The target was a cold-shock protein from Pseudomonadota, one of a family of small proteins that bind single-stranded nucleic acids. The site was a patch of β-strands bearing aromatic and aliphatic side chains, bordered by more polar loops.

Target sequence: MTGTGTTKWYNMHKGIGFITHDGSKEDVIVRLATLHAAGLAQLAEGQRLEFEARMGSQGLEAIMVRPI

Starting antibody Fv: VH: QVQLVQSGAEVKKPGASVKVSCKGSGYGFKLMFAHWVRQAPGQRLEWIGEILSFVRYTKYNQKFKGRVTLTVDISASTAYMELSSLRSEDTAVYYCAREKDLKSDYLEIWGQGTLVTVSS VL: DVVMTQSPLSLPVTPGEPASISCRSSQSLVDSNGNILLNWYLQKPGQSPQLLIYGASNRASGVPDRFSGSGSGTDFTLKISRVEAEDVGVYYCMQSLFYPPTFGQGTKVEIK

This is the structural model for those sequences.
Amino acid sequence: MTGTGTTKWYNMHKGIGFITHDGSKEDVIVRLATLHAAGLAQLAEGQRLEFEARMGSQGLEAIMVRPI
Amino acid sequence: QVQLVQSGAEVKKPGASVKVSCKGSGYGFKLMFAHWVRQAPGQRLEWIGEILSFVRYTKYNQKFKGRVTLTVDISASTAYMELSSLRSEDTAVYYCAREKDLKSDYLEIWGQGTLVTVSS
Amino acid sequence: DVVMTQSPLSLPVTPGEPASISCRSSQSLVDSNGNILLNWYLQKPGQSPQLLIYGASNRASGVPDRFSGSGSGTDFTLKISRVEAEDVGVYYCMQSLFYPPTFGQGTKVEIK
């Protein structure tokens, strides 16, 4: 899935957070490795992102992100 | 009000394994993540590891690498810690604990503790 | 591992008297956002640990205002303005910035 969303929260010490998808309102997992690939070290609550997500065994997970 | 209730005390022989459970309770509460901490008699608290069950996330203290396994059954709101190849130095009270939420980095909610005694 | 060092290790007090506990870390506990990841716990006799202070200076819910925390970097202090009988137990500092999270040795506070 490709879309836009808003960072719900991000814990920089665990390297995990969630993006709320604008359309479906579903939460999408985001991990530190994906942020690093986009040149980001962390996310602020409320930060806007364009992202691509794939369905995994534990739900939607972002595989690419870009600040907007 | 959220509570963490752990399984009862265990007595084990060296070389055995132990599996401690930690059940979360409270209105609308589901235990989806947990930390484990132990305290040997007269010793300081020692962090064992953490698990977030809704993602593939576990972290272990390297001291326990290969001997500890953390799991969570989300539908039962229960976390488990299994420690294998037990030795007498593993005699301790084992606590489960969690943060208020995943934004926090402090353990606010603690189980009552489970005494594990390893004796020959 | 980050070493956490408390002093004193034993602190006999008279009720109504102030008490002060020091905690020093082997590394700075300030993250890149300026947050301080130093927490204080009390373990009362026969009980599990309970959170008193998080982020060096923030009281946890339900903690009396006679408890206060201060410090940054590597040096931290927990103060009890007037010790009460219910305050006896072992106090631990904990750092949660580096893996593994680590605790101090504990400071046993007793009524004298």

All structures and binding outcomes here were computed rather than measured. Numbering is sequential along each chain; antibody residues carry VH or VL, and unprefixed residues belong to the target. Each mutant was made from, and compared with, the best design so far, called the working design.

The first substitution, VH p.Val55Ala, shortened a CDR-H2 side chain that rested on Ile29. Predicted affinity improved, and the mutant became the working design. Alanine still reached Ile29, while VH Phe33 gained contact with Ile16 and VH Phe54 with Trp9. The smaller residue probably let these rings settle closer to the strands.

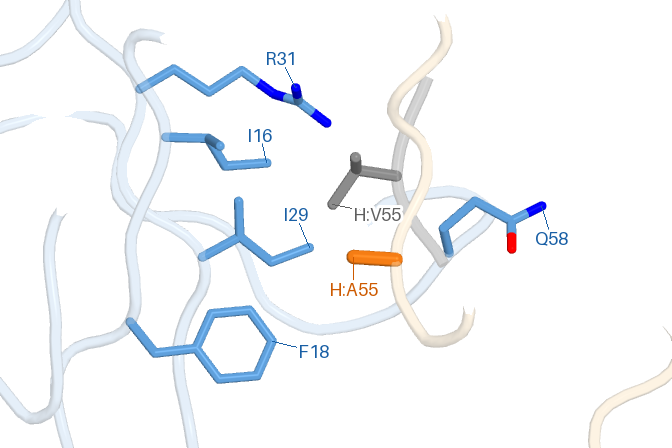
VH p.Val55Ala, with the old side chain in gray, the new one in orange, and target residues including Phe18, Ile29 and Arg31 in blue. Each close-up shows one of several predicted models, with close polar atoms joined by dashes; the discussion ignores those that don't recur across predictions.

VH p.Ser104Met replaced a CDR-H3 serine that only grazed Asn11. Predicted binding was down, and serine stayed. Methionine made no better contact, while VH Phe33 lost Trp9 and Ile16 and VH Phe54 lost Trp9. The extra bulk may have disturbed how the loops sat.

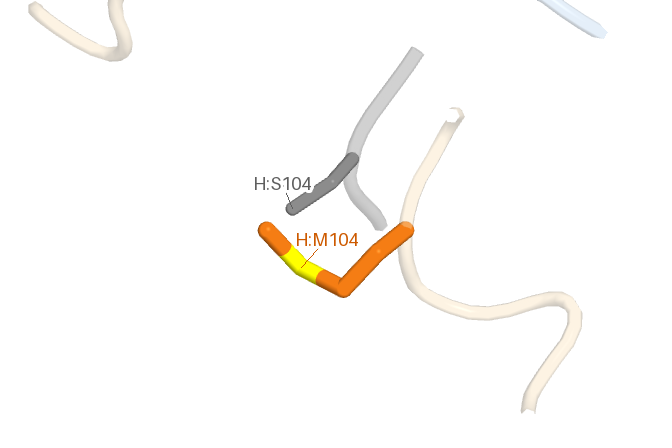
VH p.Ser104Met, with no target residue near enough to draw.

The next mutant combined VH p.Phe54Met, p.Ala55Val and p.Tyr57Ser with VL p.Asn33Gln. The phenylalanine had lain against Trp9 and Phe18, the alanine against Ile29, and the tyrosine against Lys14 and Ile16; the asparagine had hydrogen-bonded to Gln42. When modeled, the complex was greatly destabilized, and the set was dropped. No reliable binding arrangement emerged, so new contacts could not be read. Removing aromatic rings while restoring valine plausibly spoiled the hydrophobic fit.

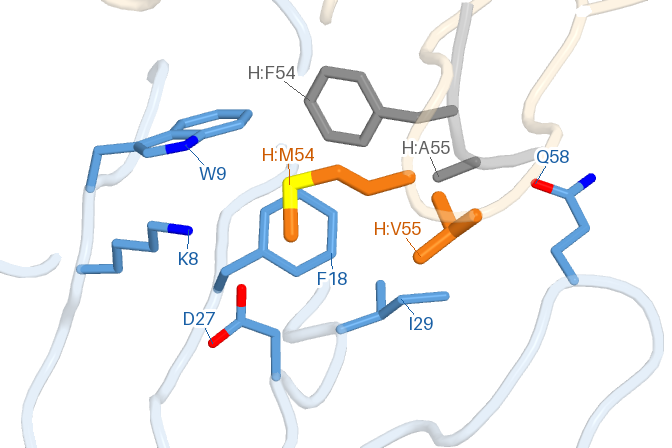
VH p.Ala55Val and p.Phe54Met beside target residues including Trp9, Phe18 and Ile29.

VH p.Met32Lys, p.Ser53Ala and p.Ala55Val were tried with VL p.Leu37Val. The first two positions had no lasting target contact, while VH Ala55 touched Ile29 and VL Leu37 touched His13. This mutant was expected to bind far less avidly than the working design and was discarded. VH Val55 reached Phe18 and Ile29, and VL Val37 kept His13. Despite some gains elsewhere, the aromatic contacts that had arrived with VH Ala55 disappeared, suggesting that valine there was partly responsible.

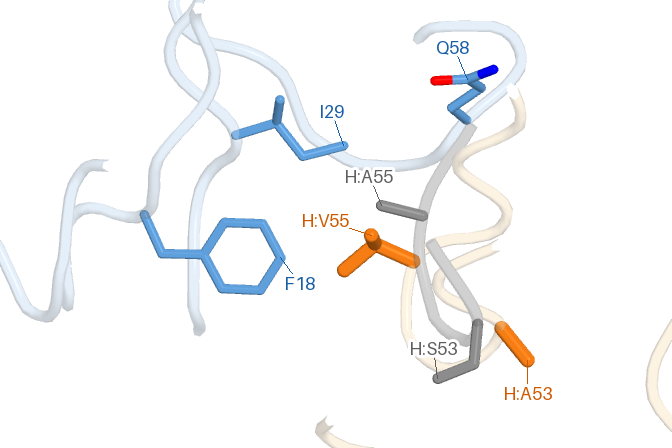
VH p.Ala55Val and p.Ser53Ala with target Phe18, Ile29 and Gln58.

VH p.Ser104Arg and VL p.Tyr99Trp enlarged the serine beside Asn11 and a CDR-L3 tyrosine that brushed His13 and Lys14. The predicted complex was less tight, so neither was kept. Arginine merely skimmed Asn11 and Lys14, tryptophan found no steady partner, and VH Phe33 came away from Trp9, Lys14 and Ile16. As with methionine, a long side chain at VH position 104 seemed poorly accommodated, although the tryptophan could have contributed.

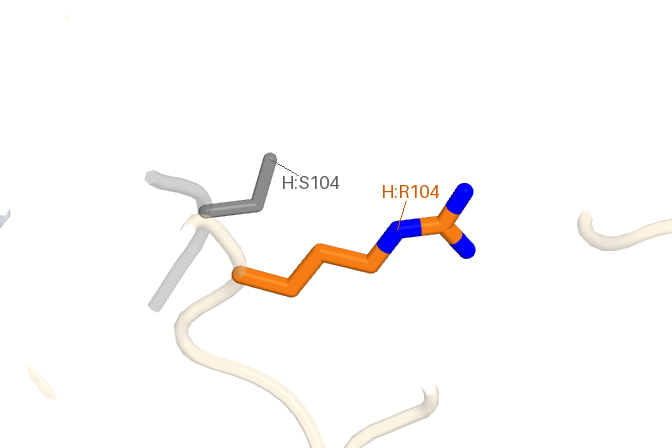
VH p.Ser104Arg, with no target residue within drawing distance.

VH p.Glu50Gln neutralized a CDR-H2 residue that formed a salt bridge with Lys14. Computed affinity worsened sharply, and glutamate was retained. Glutamine hardly reached Lys14 and VH Phe33 lost its packing, although CDR-H3 picked up backbone hydrogen bonds. Because glutamine and glutamate are nearly the same size, the negative charge was most likely what mattered.

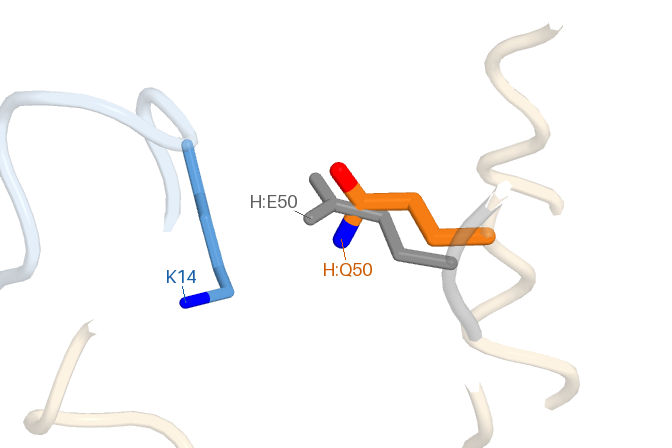
VH p.Glu50Gln next to target Lys14.

VH p.Ala55Val was then joined by VL p.Ser32Leu, p.Leu37Pro and p.Tyr99Thr. The alanine had contacted Ile29 and the leucine His13; the serine had lightly touched Met12, and the tyrosine His13 and Lys14. The prediction was that binding was far down, and the working design stood. The antibody shifted on the target. VL Leu32 met Gln42, Leu43 and Ala44, and VL Thr99 hydrogen-bonded to His13, but VL Pro37 lost contact, VH Val55 sat loosely and VH Phe33 lost its packing. The new loop contacts apparently could not repay these losses.

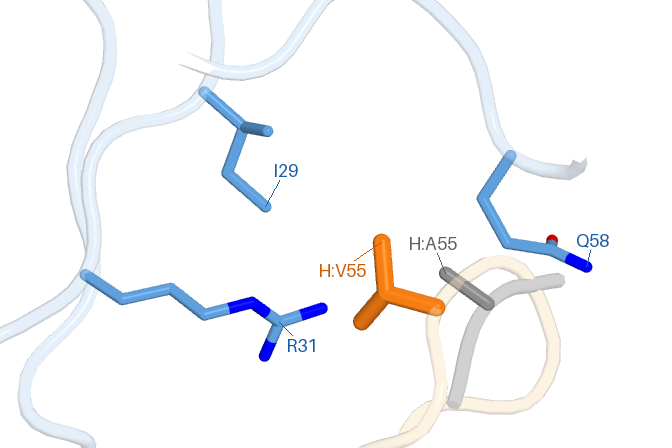
VH p.Ala55Val near target Ile29, Arg31 and Gln58, with the old antibody laid onto the new pose.

Another mutant paired VH p.Ala55Val, over Ile29, with VL p.Asn33Tyr, at the CDR-L1 hydrogen bond to Gln42. The modeled complex was strongly destabilized, and the pair was rejected. Valine now leaned on Phe18, tyrosine traded the hydrogen bond for packing against Met12, and VH Phe33 lost Ile16. A salt bridge from VH Asp105 to Lys14 also vanished. Crowding by valine and the missing polar bonds may both have counted.

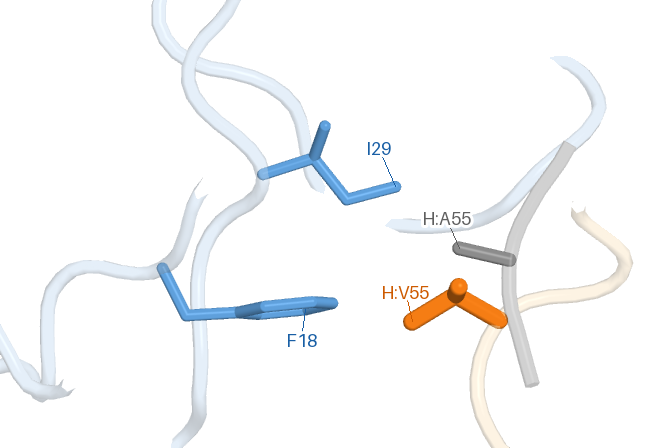
VH p.Ala55Val with target Phe18 and Ile29.

VH p.Tyr57His and p.Leu102Pro came together. The tyrosine had touched Lys14 and Ile16, while the CDR-H3 leucine had rested on Trp9 and made a backbone hydrogen bond to Asn11. The mutant was expected to bind more avidly and became the working design. Histidine kept Ile16, and proline preserved the leucine's interactions. VH Leu31 gained Lys8 and Phe18, and VH Leu52 met Trp9 as VH Phe54 and VH Lys103 left it. Proline may have stiffened its loop in a useful shape, or the smaller histidine may have allowed repacking; their effects were not separated.

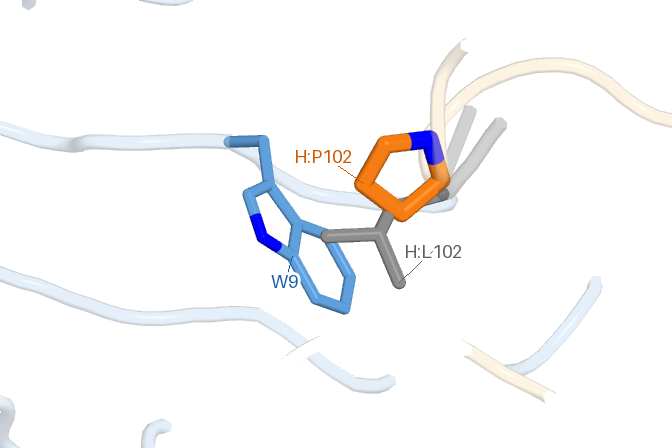
VH p.Leu102Pro beside target Trp9.

In CDR-L3, VL p.Phe98Glu and p.Tyr99Phe altered a residue with no regular target contact and another at the fringe of His13 and Lys14. The predicted complex was about as tight as before, and the pair was not adopted. Neither new residue engaged the target, which probably explained the tolerance even of an added charge.

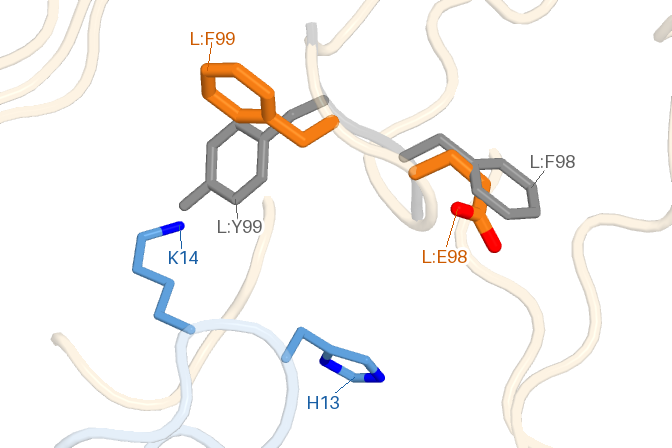
VL p.Tyr99Phe and p.Phe98Glu with target His13 and Lys14.

VL p.Leu97Met changed a neighboring residue that just reached His13. Predicted affinity was roughly maintained, and leucine stayed. Methionine made no persistent contact, so this conservative exchange seemingly had little to gain or lose.

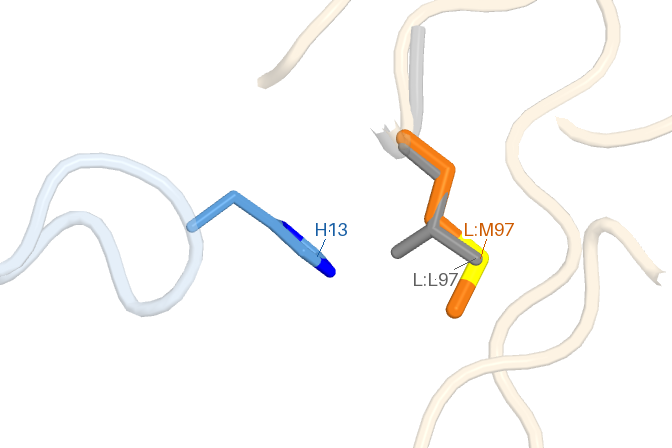
VL p.Leu97Met near target His13.

VH p.His35Ala and p.Pro102Leu were combined with VL p.Asn33Gln and p.Leu37Val. The histidine had grazed Lys14, the proline had engaged Trp9 and Asn11, and the VL residues had lain against Met12 and His13, respectively. The computed call was a steep fall in binding, and none was kept. In a shifted pose, VH Leu102 still held Trp9 and VL Gln33 hydrogen-bonded to Gln42, but VH Ala35 and VL Val37 lacked stable contacts. VH Leu31 also lost Lys8 and Phe18. Shorter side chains and a freer CDR-H3 may together have unseated the antibody.

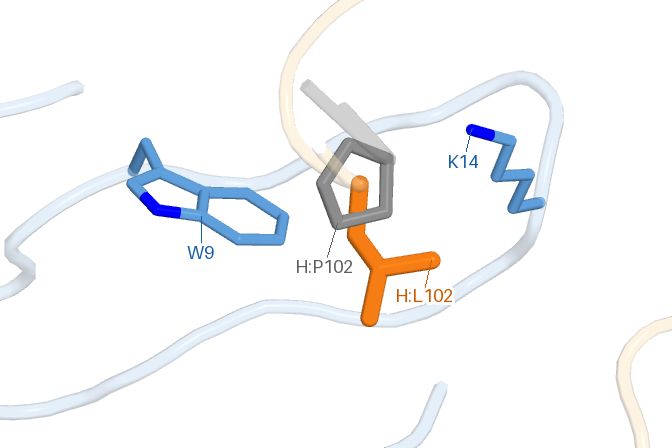
VH p.Pro102Leu near target Trp9 and Lys14, with the old antibody superimposed on the new pose.

VH p.Phe54Lys, p.Arg56Gly and p.Asp105Asn were introduced with VL p.Tyr99Phe. The phenylalanine had touched Phe18, the arginine had touched Gln58, the aspartate had hydrogen-bonded to Asn11 and His13, and the tyrosine had skirted His13 and Lys14. When modeled, the complex was stabilized, and all four entered the working design. Lysine still lay on Phe18, presumably through its hydrocarbon stem, and asparagine kept the hydrogen bonds. Glycine scarcely met Gln58, and VL Phe99 had no steady contact. These contacts did not explain the gain, and no single substitution could be credited.

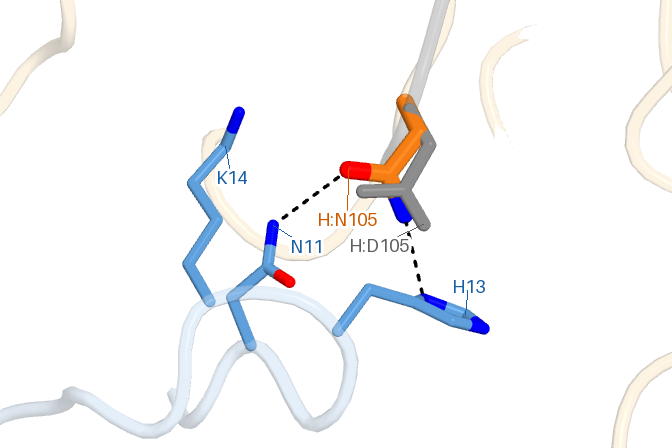
VH p.Asp105Asn with target Asn11, His13 and Lys14.

VL p.Ser32Pro replaced a CDR-L1 serine in glancing contact with Met12. The mutant was predicted to bind about as avidly as the working design, which was left unchanged. Proline did not engage the target, consistent with a position at the edge of this interface.

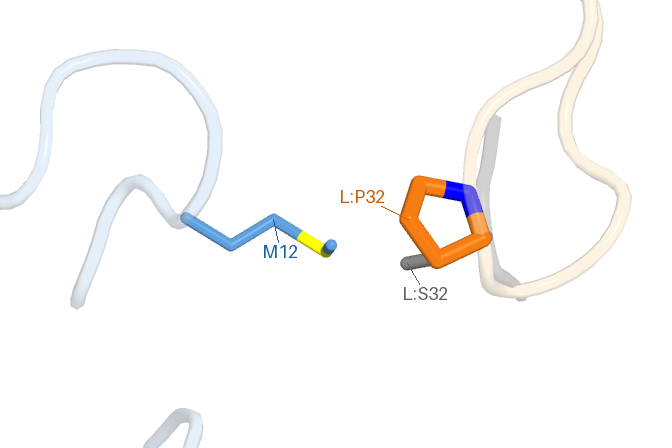
VL p.Ser32Pro near target Met12.

VH p.Leu31Asp was tried with the reversions VH p.Lys54Phe, p.Ala55Val and p.Gly56Arg. The CDR-H1 leucine had covered Lys8, Phe18 and Asp27, the lysine had touched Phe18, and the glycine had brushed Gln58. The alanine had contacted Ile29 and made backbone hydrogen bonds with Arg31 and Gln58. The predicted complex was far less tight, and the set was dropped. The new aspartate formed a salt bridge with Lys8 but sat near the like-charged Asp27. Phenylalanine and arginine regained Phe18 and Gln58, respectively, while valine met Phe18 and Ile29 without alanine's hydrogen bonds. The salt bridge from VH Glu50 to Lys14 was lost. That loss, charge repulsion and valine's bulk were all plausible causes.

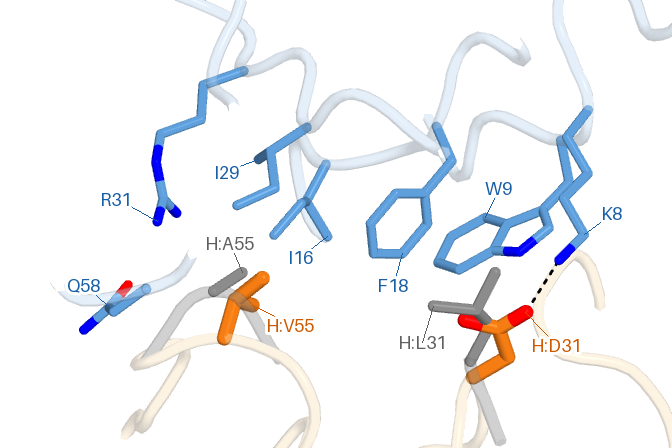
VH p.Ala55Val and p.Leu31Asp among target residues including Lys8, Phe18, Ile29 and Arg31.

The best design therefore carried VH p.Phe54Lys, p.Val55Ala, p.Arg56Gly, p.Tyr57His, p.Leu102Pro and p.Asp105Asn, plus VL p.Tyr99Phe. Its predicted binding was far better than that of the starting Fv, and its interface was modeled with moderate confidence.

Final Fv: VH: QVQLVQSGAEVKKPGASVKVSCKGSGYGFKLMFAHWVRQAPGQRLEWIGEILSKAGHTKYNQKFKGRVTLTVDISASTAYMELSSLRSEDTAVYYCAREKDPKSNYLEIWGQGTLVTVSS VL: DVVMTQSPLSLPVTPGEPASISCRSSQSLVDSNGNILLNWYLQKPGQSPQLLIYGASNRASGVPDRFSGSGSGTDFTLKISRVEAEDVGVYYCMQSLFFPPTFGQGTKVEIK

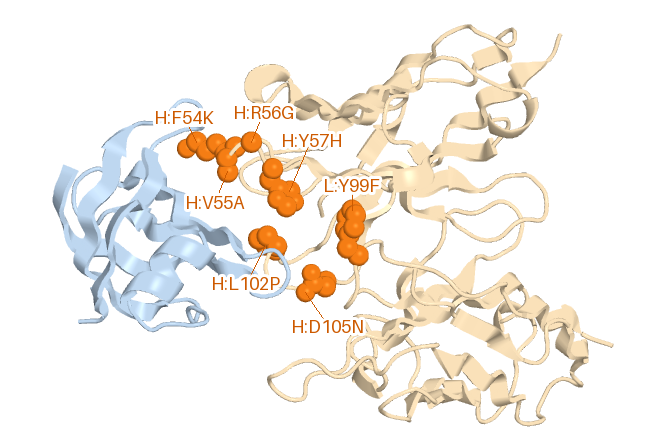
The whole final complex, with the target in pale blue, the antibody in pale orange, and side chains that differ from the start as orange spheres.

Overall, the predictions favored a negative charge at VH Glu50 facing Lys14, and close hydrophobic packing over Trp9, Ile16 and Phe18 from VH Leu31, VH Phe33, VH Leu52 and VH Pro102. They favored small residues at VH Ala55, beside Ile29, and VH Ser104, beside Asn11. Around this core, the preferred model placed hydrogen-bonding side chains at VH Asn105 and VL Asp31 for His13 and at VL Asn33 for Gln42, with VL Leu37 against His13 and VH Lys103 opposite Glu45.

They disfavored neutralizing VH Glu50, valine at VH position 55, and long side chains at VH position 104. Less certainly, since the evidence came from combined substitutions, they disfavored an acid near Asp27 or replacing VL Leu37. Peripheral VL substitutions tried on their own offered little, and new contacts elsewhere did not make up for lifting VH Phe33 off the target.